The binder covered a surface of β-strands and neighbouring loops on a DUF7352 domain-containing protein from a Bacteroidales bacterium. This surface mixed aromatic and aliphatic side chains with polar and charged ones.

Target: MKKIYKYTLQIEDKQTLKLPEGSKILSVAEQNNSIVLYALVNTATENVEHVSILIHGTGHPADDVEDYTFLGTVKLYGGDLMFHVFYKKI

Starting antibody Fv: VH: EVQLLESGGGVVQPGGSLRLSCAASGFEFSDYENNWVRQAPGRGLEWVSAIINEEDNTYYADSVKGRFTISRDNSKNTLYLQMNSLRAEDTAVYYCAKFQLYDNSSNDDEDRDYWGQGTLVTVSS VL: DIVMTQSPLSLPVTPGEPASISCRSSQSLLGRDGTNYVDWYLQKPGQSPQLLIYLDDNRASGVPDRFSGSGSGTDFTLKISRVEAEDVGVYYCMQNFSMRLTFGQGTRLEIK

This is the structural model for those sequences.
């Protein structure tokens, strides 16, 4: 059976997320001044993938995103801060 | 500054119940994978259960499935393990652990696994 | 469940000499991304476990470079190039390929 699960991210330049193997990363959104990632996961597998996540603010250095996939932009704190989220399955 | 503090261990008869608690500071349980791992006296590590973000996103070792329930109270930032129908082989130190801390590029942020000190559960008649 | 089998289970070592610990998994831990999903932990006497190596060959923060990991699919090795007194403890491999984690039996490293 497949489900859409939420994974709350830390507001950090780089972090690693563990997802069920074969998950499809869907989107990011703001929730309670946090960034959440939604993924379509297969609950029948117990194998995992590790996903590297980059988060950068507008205008900040982003040289490290070249081999990452852009996921989305999230507005925090009433629109005062814009964060751009990237991922790479590792 | 991340701290995990287990409590609720003790001596209980076979068939009895205990609820373990793990209070966290320095991070939010709801944001990460949270685990119980146990170690019987003089034995190796055995993973018991995990909960990841969503309350129904839970996993159990076969040895405890149907008897143990992992849960979380986000308002108290506390992880729980409800242990029912306890058996002698459940005797162990139970650790609360936060896995999934790899590759943090932040300056002084050190992301790595964190473990509590453990709480002893003894099941004997 | 994925079975992790460690060898040796007991490893006496003379200080300053190398040590090597093997771990074999009952199935491949190689993900589609080419990563081997095996981690290594050390439990020092009287302490909780601590992460040493993650994803086969990456040292955790603060771990000395005398520790290294390597492996292929089902066979993994932790090496200590020069054992020091503070390295005494029990070493565990753990697979992180499944949502249901499993540890090896442990290798007790002790000074001769």
């Amino acid at each position: 059976m497949k489900k859409i699960y939420k994974y709350t991210l830390q507001i950090e330049d780089k972090q690693t997320l563990k997802l069920p193997e074969g998950s499809k990363i869907l989107s990011v959104a703001e929730q309670n001044n946090s960034i959440v990632l939604y993924a379509l996961v297969n609950t029948a597998t117990e194998n995992v993938e590790h996903v590297s996540i980059l988060i950068h603010g507008t205008g900040h250095p982003a040289d490290d995103v070249e081999d990452y996939t852009f996921l989305g932009t999230v507005k925090l704190y009433g629109g005062d801060l814009m964060f751009h989220v990237f991922y790479k399955k590792i | 500054e991340v701290q995990l503090l287990e409590s609720g261990g003790g001596v209980v008869q076979p068939g009895g119940s205990l609820r373990l608690s793990c209070a966290a500071s320095g991070f939010e349980f709801s944001d990460y994978e949270n685990n119980w791992v146990r170690q019987a006296p003089g034995r190796g590590l055995e993973w018991v259960s995990a909960i990841i973000n969503e309350e129904d996103n839970t996993y159990y070792a076969d040895s405890v499935k149907g008897r143990f329930t992992i849960s979380r109270d986000n308002s108290k930032n506390t992880l729980y393990l409800q242990m029912n129908s306890l058996r002698a082989e459940d005797t162990a130190v139970y650790y609360c652990a936060k896995f999934q801390l790899y590759d943090n590029s932040s300056n002084d942020d050190e992301d790595r696994d964190y473990w509590g000190q453990g709480t002893l559960v003894t099941v004997s008649s | 469940d994925i079975v992790m089998t460690q060898s040796p289970l007991s490893l006496p070592v003379t200080p300053g000499e190398p040590a090597s610990i093997s771990c074999r998994s009952s199935q491949s831990l190689l993900g589609r991304d080419g990563t081997n999903y095996v981690d290594w932990y050390l439990q020092k006497p009287g302490q909780s476990p601590q992460l040493l190596i993650y994803l086969d060959d990456n040292r955790a923060s603060g771990v000395p470079d005398r520790f290294s990991g390597s492996g292929s699919g089902t066979d993994f090795t932790l090496k200590i190039s020069r054992v020091e007194a503070e390295d005494v403890g029990v070493y565990y491999c753990m697979q992180n390929f499944s949502m249901r984690l499993t540890f090896g039996q442990g290798t007790r490293l002790e000074i001769k």

Structures and effects on binding were all computed, so they are plausible estimates and not measurements. Binder residues carry H: or L: for the heavy or light chain, numbered sequentially along each, and unprefixed residues belong to the target.

At the start, CDR-H2 lay along the strand bearing K3 and Y5 to T8, CDR-H1 met T8 and Q10, and CDR-H3 reached K14 and T16. The light chain covered K18, P20, E46, V48, H50 and I90. Each variant was compared with the parent sequence, the best design up to that point.

## Variant 1

H:N53D + L:G31V was predicted to bind much better and became the parent sequence. In CDR-H2, aspartate kept the asparagine's hydrogen bonds to T8 and its packing on K6 and Y7, and added packing on T8. In CDR-L1, glycine had made no steady contact, whereas valine rested against H50 and I90. Filling that space with a nonpolar group plausibly helped, as may a negative charge near K6, but the effects could not be separated.

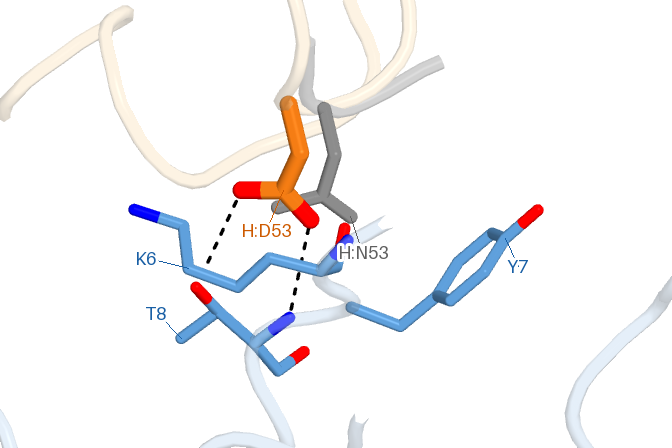
H:N53D beside K6, Y7 and T8, with the old side chain gray, the new one orange and target residues blue. The close-ups each come from a single predicted structure, whose polar contacts are dashed; the text follows the consensus of the predictions, so the two can differ.

## Variant 2

L:R32S + L:S98T left predicted affinity about the same, and the parent sequence stayed. Serine gave up the arginine's hydrogen bond to the K89 backbone and only grazed I90, suggesting that these CDR-L1 contacts mattered little. Position L:98 in CDR-L3 bonded to K18 through its backbone, which threonine did equally well.

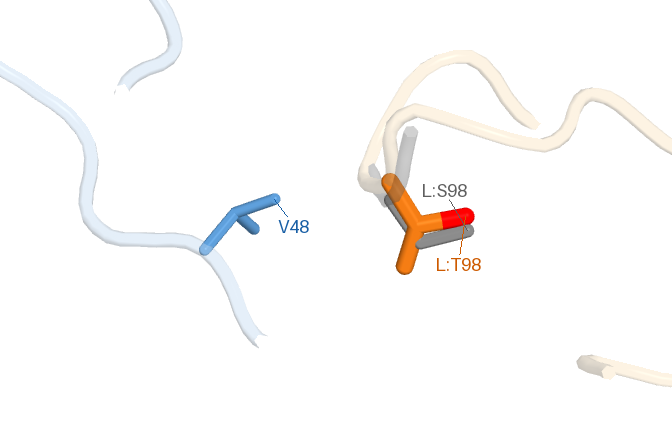
L:S98T, shown with target V48.

## Variant 3

H:I52L + H:N57I + H:Y59F was expected to be a far weaker binder and was dropped. In the parent sequence, H:I52 packed on Y7, H:N57 packed on Y5, and H:Y59 brushed P20 and E46. These CDR-H2 edits changed the branching of one side chain and removed polar groups from the others. The complex could not be modelled with confidence, so the loss could not be traced to particular contacts.

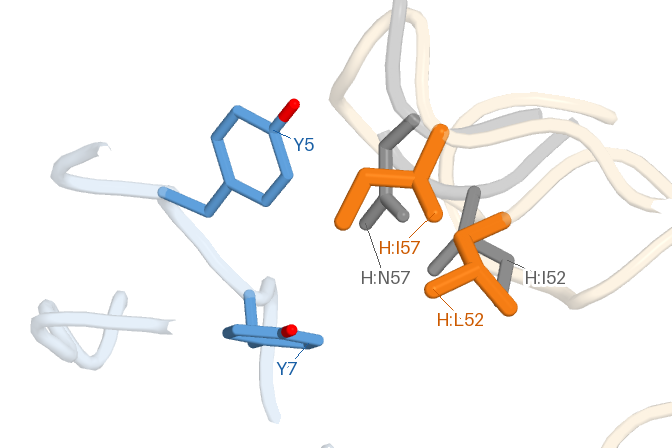
H:N57I and H:I52L with target Y5 and Y7.

## Variant 4

Predicted affinity fell sharply with H:N57D + H:Y102W + L:F97L, which was set aside. Locally, little looked amiss: aspartate still packed on Y5 and added a hydrogen bond to Y7, tryptophan packed on Q10, and leucine kept the phenylalanine's contacts with H50. Elsewhere, salt bridges to K14 and K18 appeared, but H:D53 lost its packing on K6, H:D56 its hydrogen bond to Y5, and L:V31 its packing on H50. The fit may have shifted across both chains.

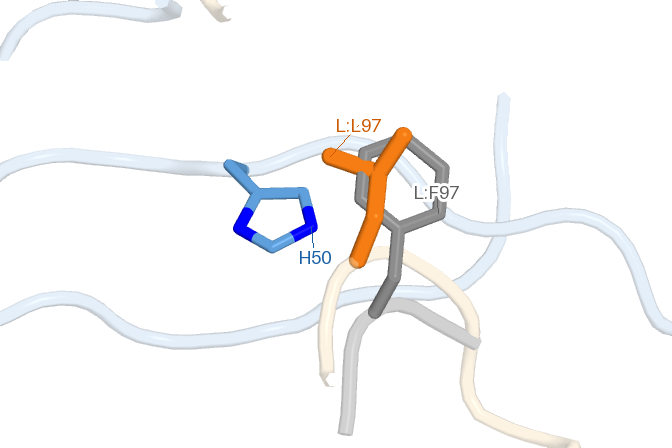
L:F97L beside target H50.

## Variant 5

H:N57S + H:Y59R was predicted to bind much worse and was not kept. The shorter serine hardly reached Y5, and arginine made no steady contact despite replacing a tyrosine near the acidic E46. H:E54 traded its packing on Y5 for a salt bridge to K6, while the H:D56 salt bridge to K3 and H:D31 packing on T8 disappeared. A looser hold around Y5 was a likely contributor.

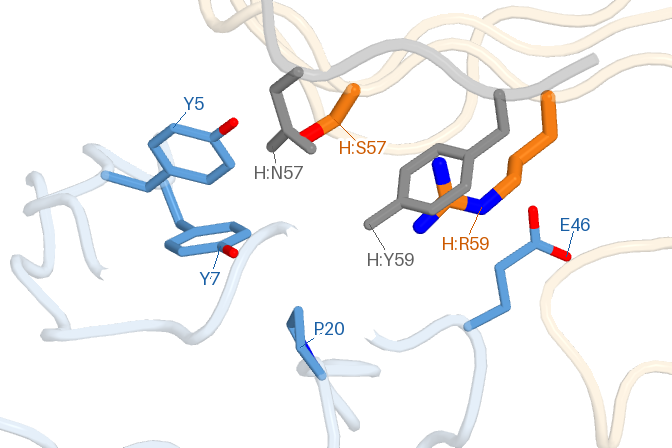
H:N57S and H:Y59R with target Y5, Y7, P20 and E46.

## Variant 6

H:Y59I + H:S106A brought a large fall in predicted affinity, leaving the parent sequence in place. The tyrosine had only skimmed P20 and E46, and the CDR-H3 serine E12. Neither replacement made steady contact, and H:D56 lost its hydrogen bond to Y5. These small changes explained the size of the fall poorly, although H:Y59 may have helped to support CDR-H2.

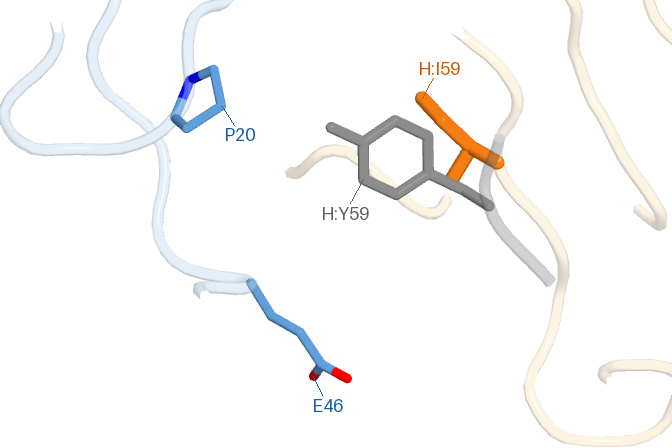
H:Y59I near target P20 and E46.

## Variant 7

H:D53Q + H:D56Q was expected to be a weaker binder and was discarded. H:Q53 retained only packing on Y7 and a hydrogen bond to the T8 backbone. H:Q56 kept its backbone bond to Y5 but lost the other Y5 contacts and the salt bridge to K3. H:I52 also came off Y7, and L:Y37 off T16. Longer, neutral amides apparently suited this lysine-bearing strand less well than the pair of aspartates.

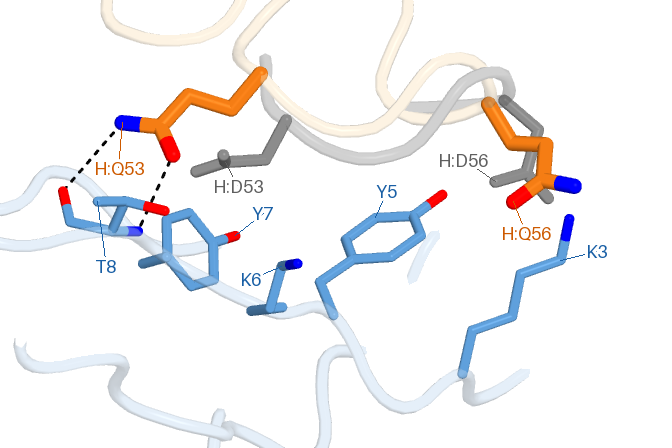
H:D53Q and H:D56Q with target K3, Y5, K6, Y7 and T8.

## Variant 8

Predicted affinity rose with H:L101N + H:D103A, and both CDR-H3 edits entered the parent sequence. H:D103 had placed a negative charge close to E12, whereas alanine packed on E12 and Q15. Position H:101 stayed marginal, exchanging faint contact with T16 and K18 for faint contact with Q10, and L:F97 gained packing on V48. Relief of charge repulsion was the simplest reading, though neither edit was tried alone.

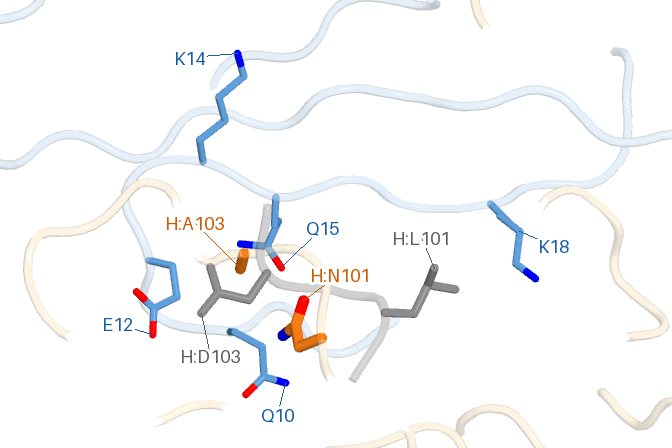
H:D103A and H:L101N with target Q10, E12, K14, Q15 and K18.

## Variant 9

H:D56W + H:Y59E was predicted to bind far worse and was rejected. Tryptophan preserved the packing and backbone bond at Y5, but lost the aspartate's other hydrogen bond to Y5 and its salt bridge to K3. Glutamate made no steady contact, and the framework residue H:K65 lost its salt bridge to E46. Removing an acid near K3 and adding one on the E46 side could both have been unfavorable.

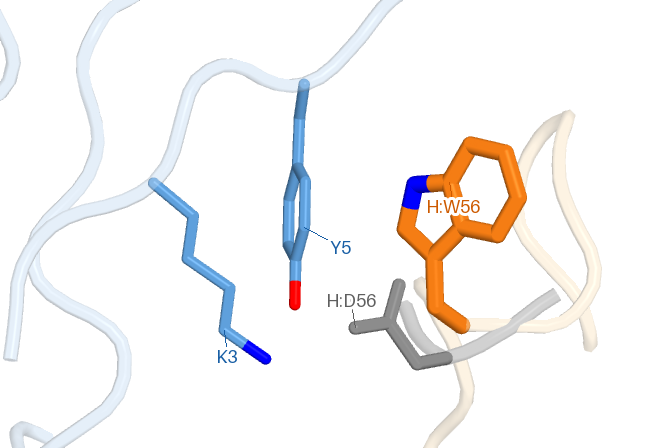
H:D56W beside target K3 and Y5.

## Variant 10

With H:I52A + H:S105T, predicted affinity fell, and neither edit was retained. Threonine gained a hydrogen bond to E12 where serine had made no steady contact, but alanine no longer reached Y7. H:D53 also lost its packing on Y7, and hydrogen bonds from H:D31 to Q10 and H:D56 to Y5 went. The isoleucine's nonpolar bulk probably helped seat CDR-H2 against the aromatic ring.

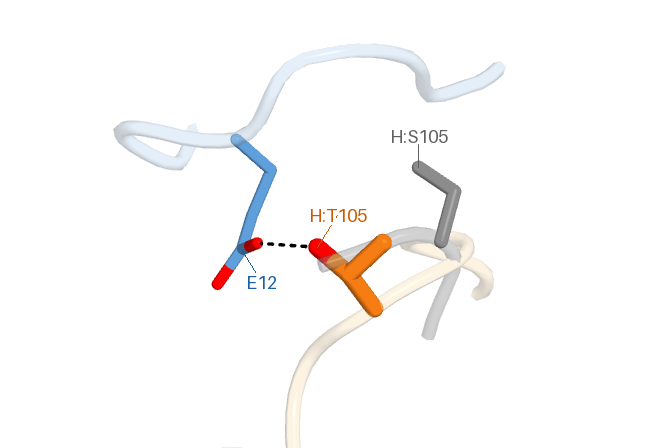
H:S105T near target E12, with the old binder laid onto the new pose.

## Variant 11

H:Y102T + L:R32S + L:Y37F was expected to be a stronger binder and became the parent sequence. The compact threonine packed on Q15, which tyrosine had only brushed. L:F37 kept its packing on T16 and H50 without the hydrogen bond to T16, and L:S32 merely grazed I90. L:D33 gained a salt bridge to K14, while H:A103 lost packing on E12. Since L:R32S had been part of neutral variant 2, the other edits seemed likelier sources of the gain.

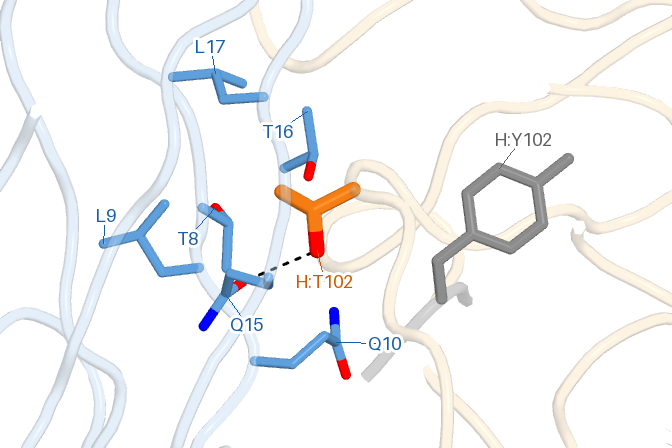
H:Y102T with target T8, L9, Q10, Q15, T16 and L17, the old binder laid onto the new pose.

## Variant 12

H:E54D + H:E55T was predicted to bind about as well as the parent sequence, which was retained. The shorter acid at H:54 left Y5 and barely reached K6, while threonine came into light contact with Y5. H:D53 exchanged packing on Y7 for a salt bridge to K6. This part of CDR-H2 seemed tolerant, or the small gains and losses cancelled.

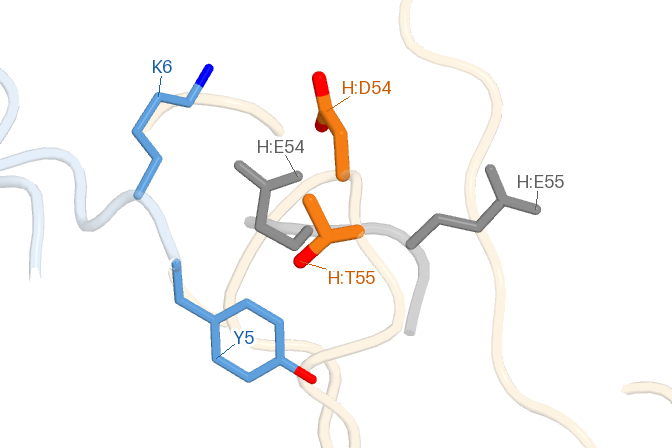
H:E54D and H:E55T beside target Y5 and K6.

## Variant 13

Predicted affinity fell steeply for H:N57L + L:M99Y, and the pair was dropped. Leucine packed on Y5 as asparagine had, but H:I52 lost Y7, and H:D53 lost its packing on K6 and its bond to the T8 backbone. In CDR-L3, tyrosine kept the methionine's packing on K18 and V48 and bonded to the K18 backbone, but lost L19 and P20. Either edit could have unsettled the fit.

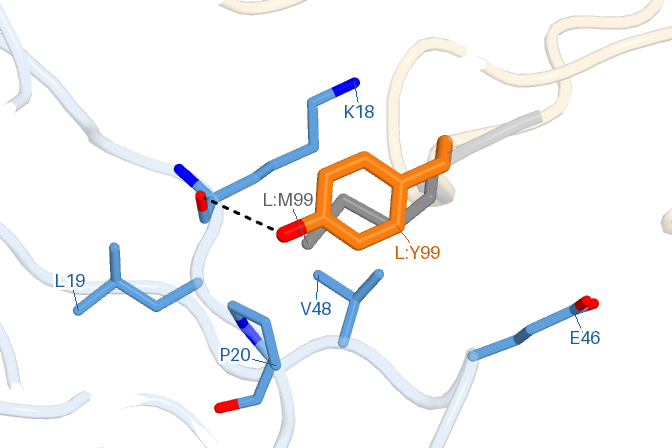
L:M99Y with target K18, L19, P20, E46 and V48.

## Variant 14

L:S98T + L:M99Y made no clear difference to predicted affinity and was not carried forward. Threonine kept the backbone bond to K18. This time tyrosine reproduced the methionine's packing on K18, L19, P20 and V48 and also bonded to the K18 backbone, though L:F97 came off V48. The patch apparently accepted either large side chain, which pointed to H:N57L as the likelier problem in variant 13.

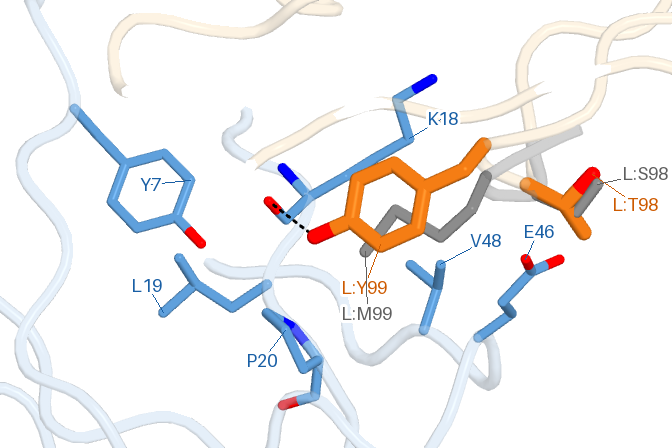
L:M99Y and L:S98T with target Y7, K18, L19, P20, E46 and V48.

## Variant 15

H:T102S + L:V31D was predicted to bind worse, so the parent sequence stood. Both edits replaced packing with hydrogen bonding: serine bonded to Q15, and aspartate bonded to H50 while giving up the valine's packing on H50 and I90. L:D33 gained polar contacts with S52 and K88. Such bonds compete with water and may not have repaid the lost nonpolar contact, a reading consistent with variant 1.

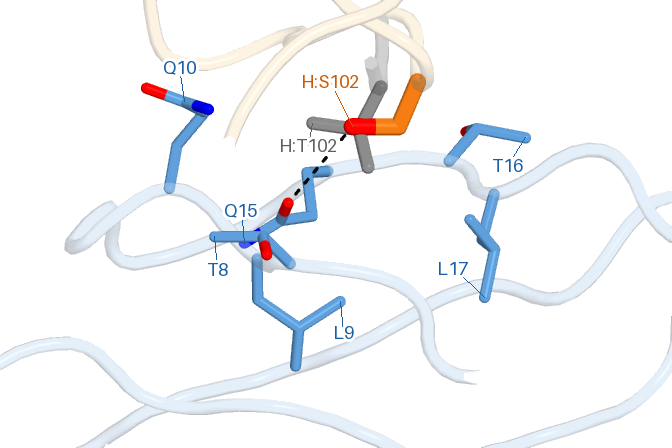
H:T102S with target T8, L9, Q10, Q15, T16 and L17.

## Variant 16

For H:D53F + H:D109L, predicted affinity was essentially unchanged, and neither edit was adopted. Phenylalanine packed on Y7 and T8 but lost the K6 contact and the hydrogen bonds to T8. Position H:109 in CDR-H3 made no steady contact before or after, though H:A103 gained packing on Q15 and H:D108 came near the like charge of E12. The hydrogen bonds at H:53 thus appeared replaceable, perhaps by aromatic packing.

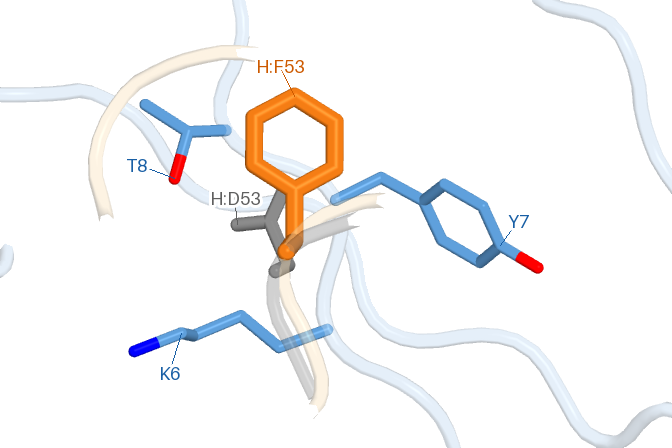
H:D53F beside target K6, Y7 and T8.

## Variant 17

H:N57W + H:T102H + H:A103T was expected to be about as strong a binder as the parent sequence and did not replace it. Tryptophan extended the contact at H:57 from Y5 to Y7, L19 and V41. Histidine only skimmed K14, Q15 and T16, while H:T103 packed on E12 and Q15. H:E33 gained contacts with Y7, and H:D53 a salt bridge to K6. The broad indole may have compensated for a change that smaller replacements could not, though the CDR-H3 edits blurred this comparison.

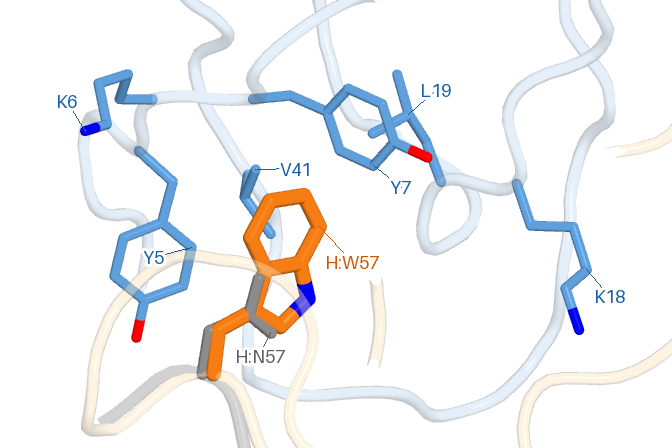
H:N57W with target Y5, K6, Y7, K18, L19 and V41.

## What the predictions favored

The best design was variant 11, carrying H:N53D + H:L101N + H:Y102T + H:D103A + L:G31V + L:R32S + L:Y37F. It was predicted to bind far better than the starting design, with a confidently modelled interface.

Final sequence: VH: EVQLLESGGGVVQPGGSLRLSCAASGFEFSDYENNWVRQAPGRGLEWVSAIIDEEDNTYYADSVKGRFTISRDNSKNTLYLQMNSLRAEDTAVYYCAKFQNTANSSNDDEDRDYWGQGTLVTVSS VL: DIVMTQSPLSLPVTPGEPASISCRSSQSLLVSDGTNFVDWYLQKPGQSPQLLIYLDDNRASGVPDRFSGSGSGTDFTLKISRVEAEDVGVYYCMQNFSMRLTFGQGTRLEIK

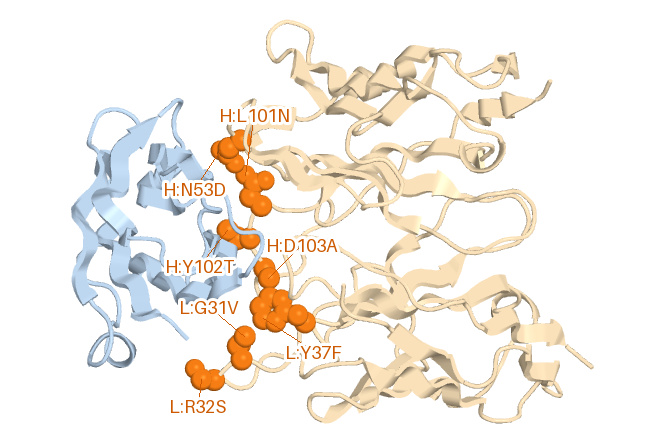
The whole final complex, with the target pale blue, the binder pale orange and side chains that differ from the start as orange spheres.

Along the K3 to T8 strand, the predictions favored nonpolar bulk at H:52 against Y7 and a short acid at H:56 reaching K3 and Y5. Aspartate suited H:53, with phenylalanine apparently tolerated. Asparagine at H:57 and tyrosine at H:59 were best left alone. Every variant that changed them fared much worse, except the one with tryptophan at H:57, although all carried other edits too.

Around E12 and Q15, the predictions favored small, uncharged residues at H:102 and H:103. On the light chain, they favored nonpolar packing: L:V31 on H50 and I90, L:F37 on T16 and H50, L:F97 on V48 and H50, and methionine or tyrosine at L:99 over K18, L19, P20 and V48. Salt bridges from L:D33 to K14, and from H:K65 and L:R100 to E46, completed the modelled interface.

The changes to avoid, on these predictions, were an acid beside E12 at H:103, loss of the acid facing K3, and trading nonpolar packing for extra hydrogen bonds. New polar contacts often appeared in variants predicted to bind worse, so they were a poor guide when the existing fit around Y5, Y7 and H50 was lost.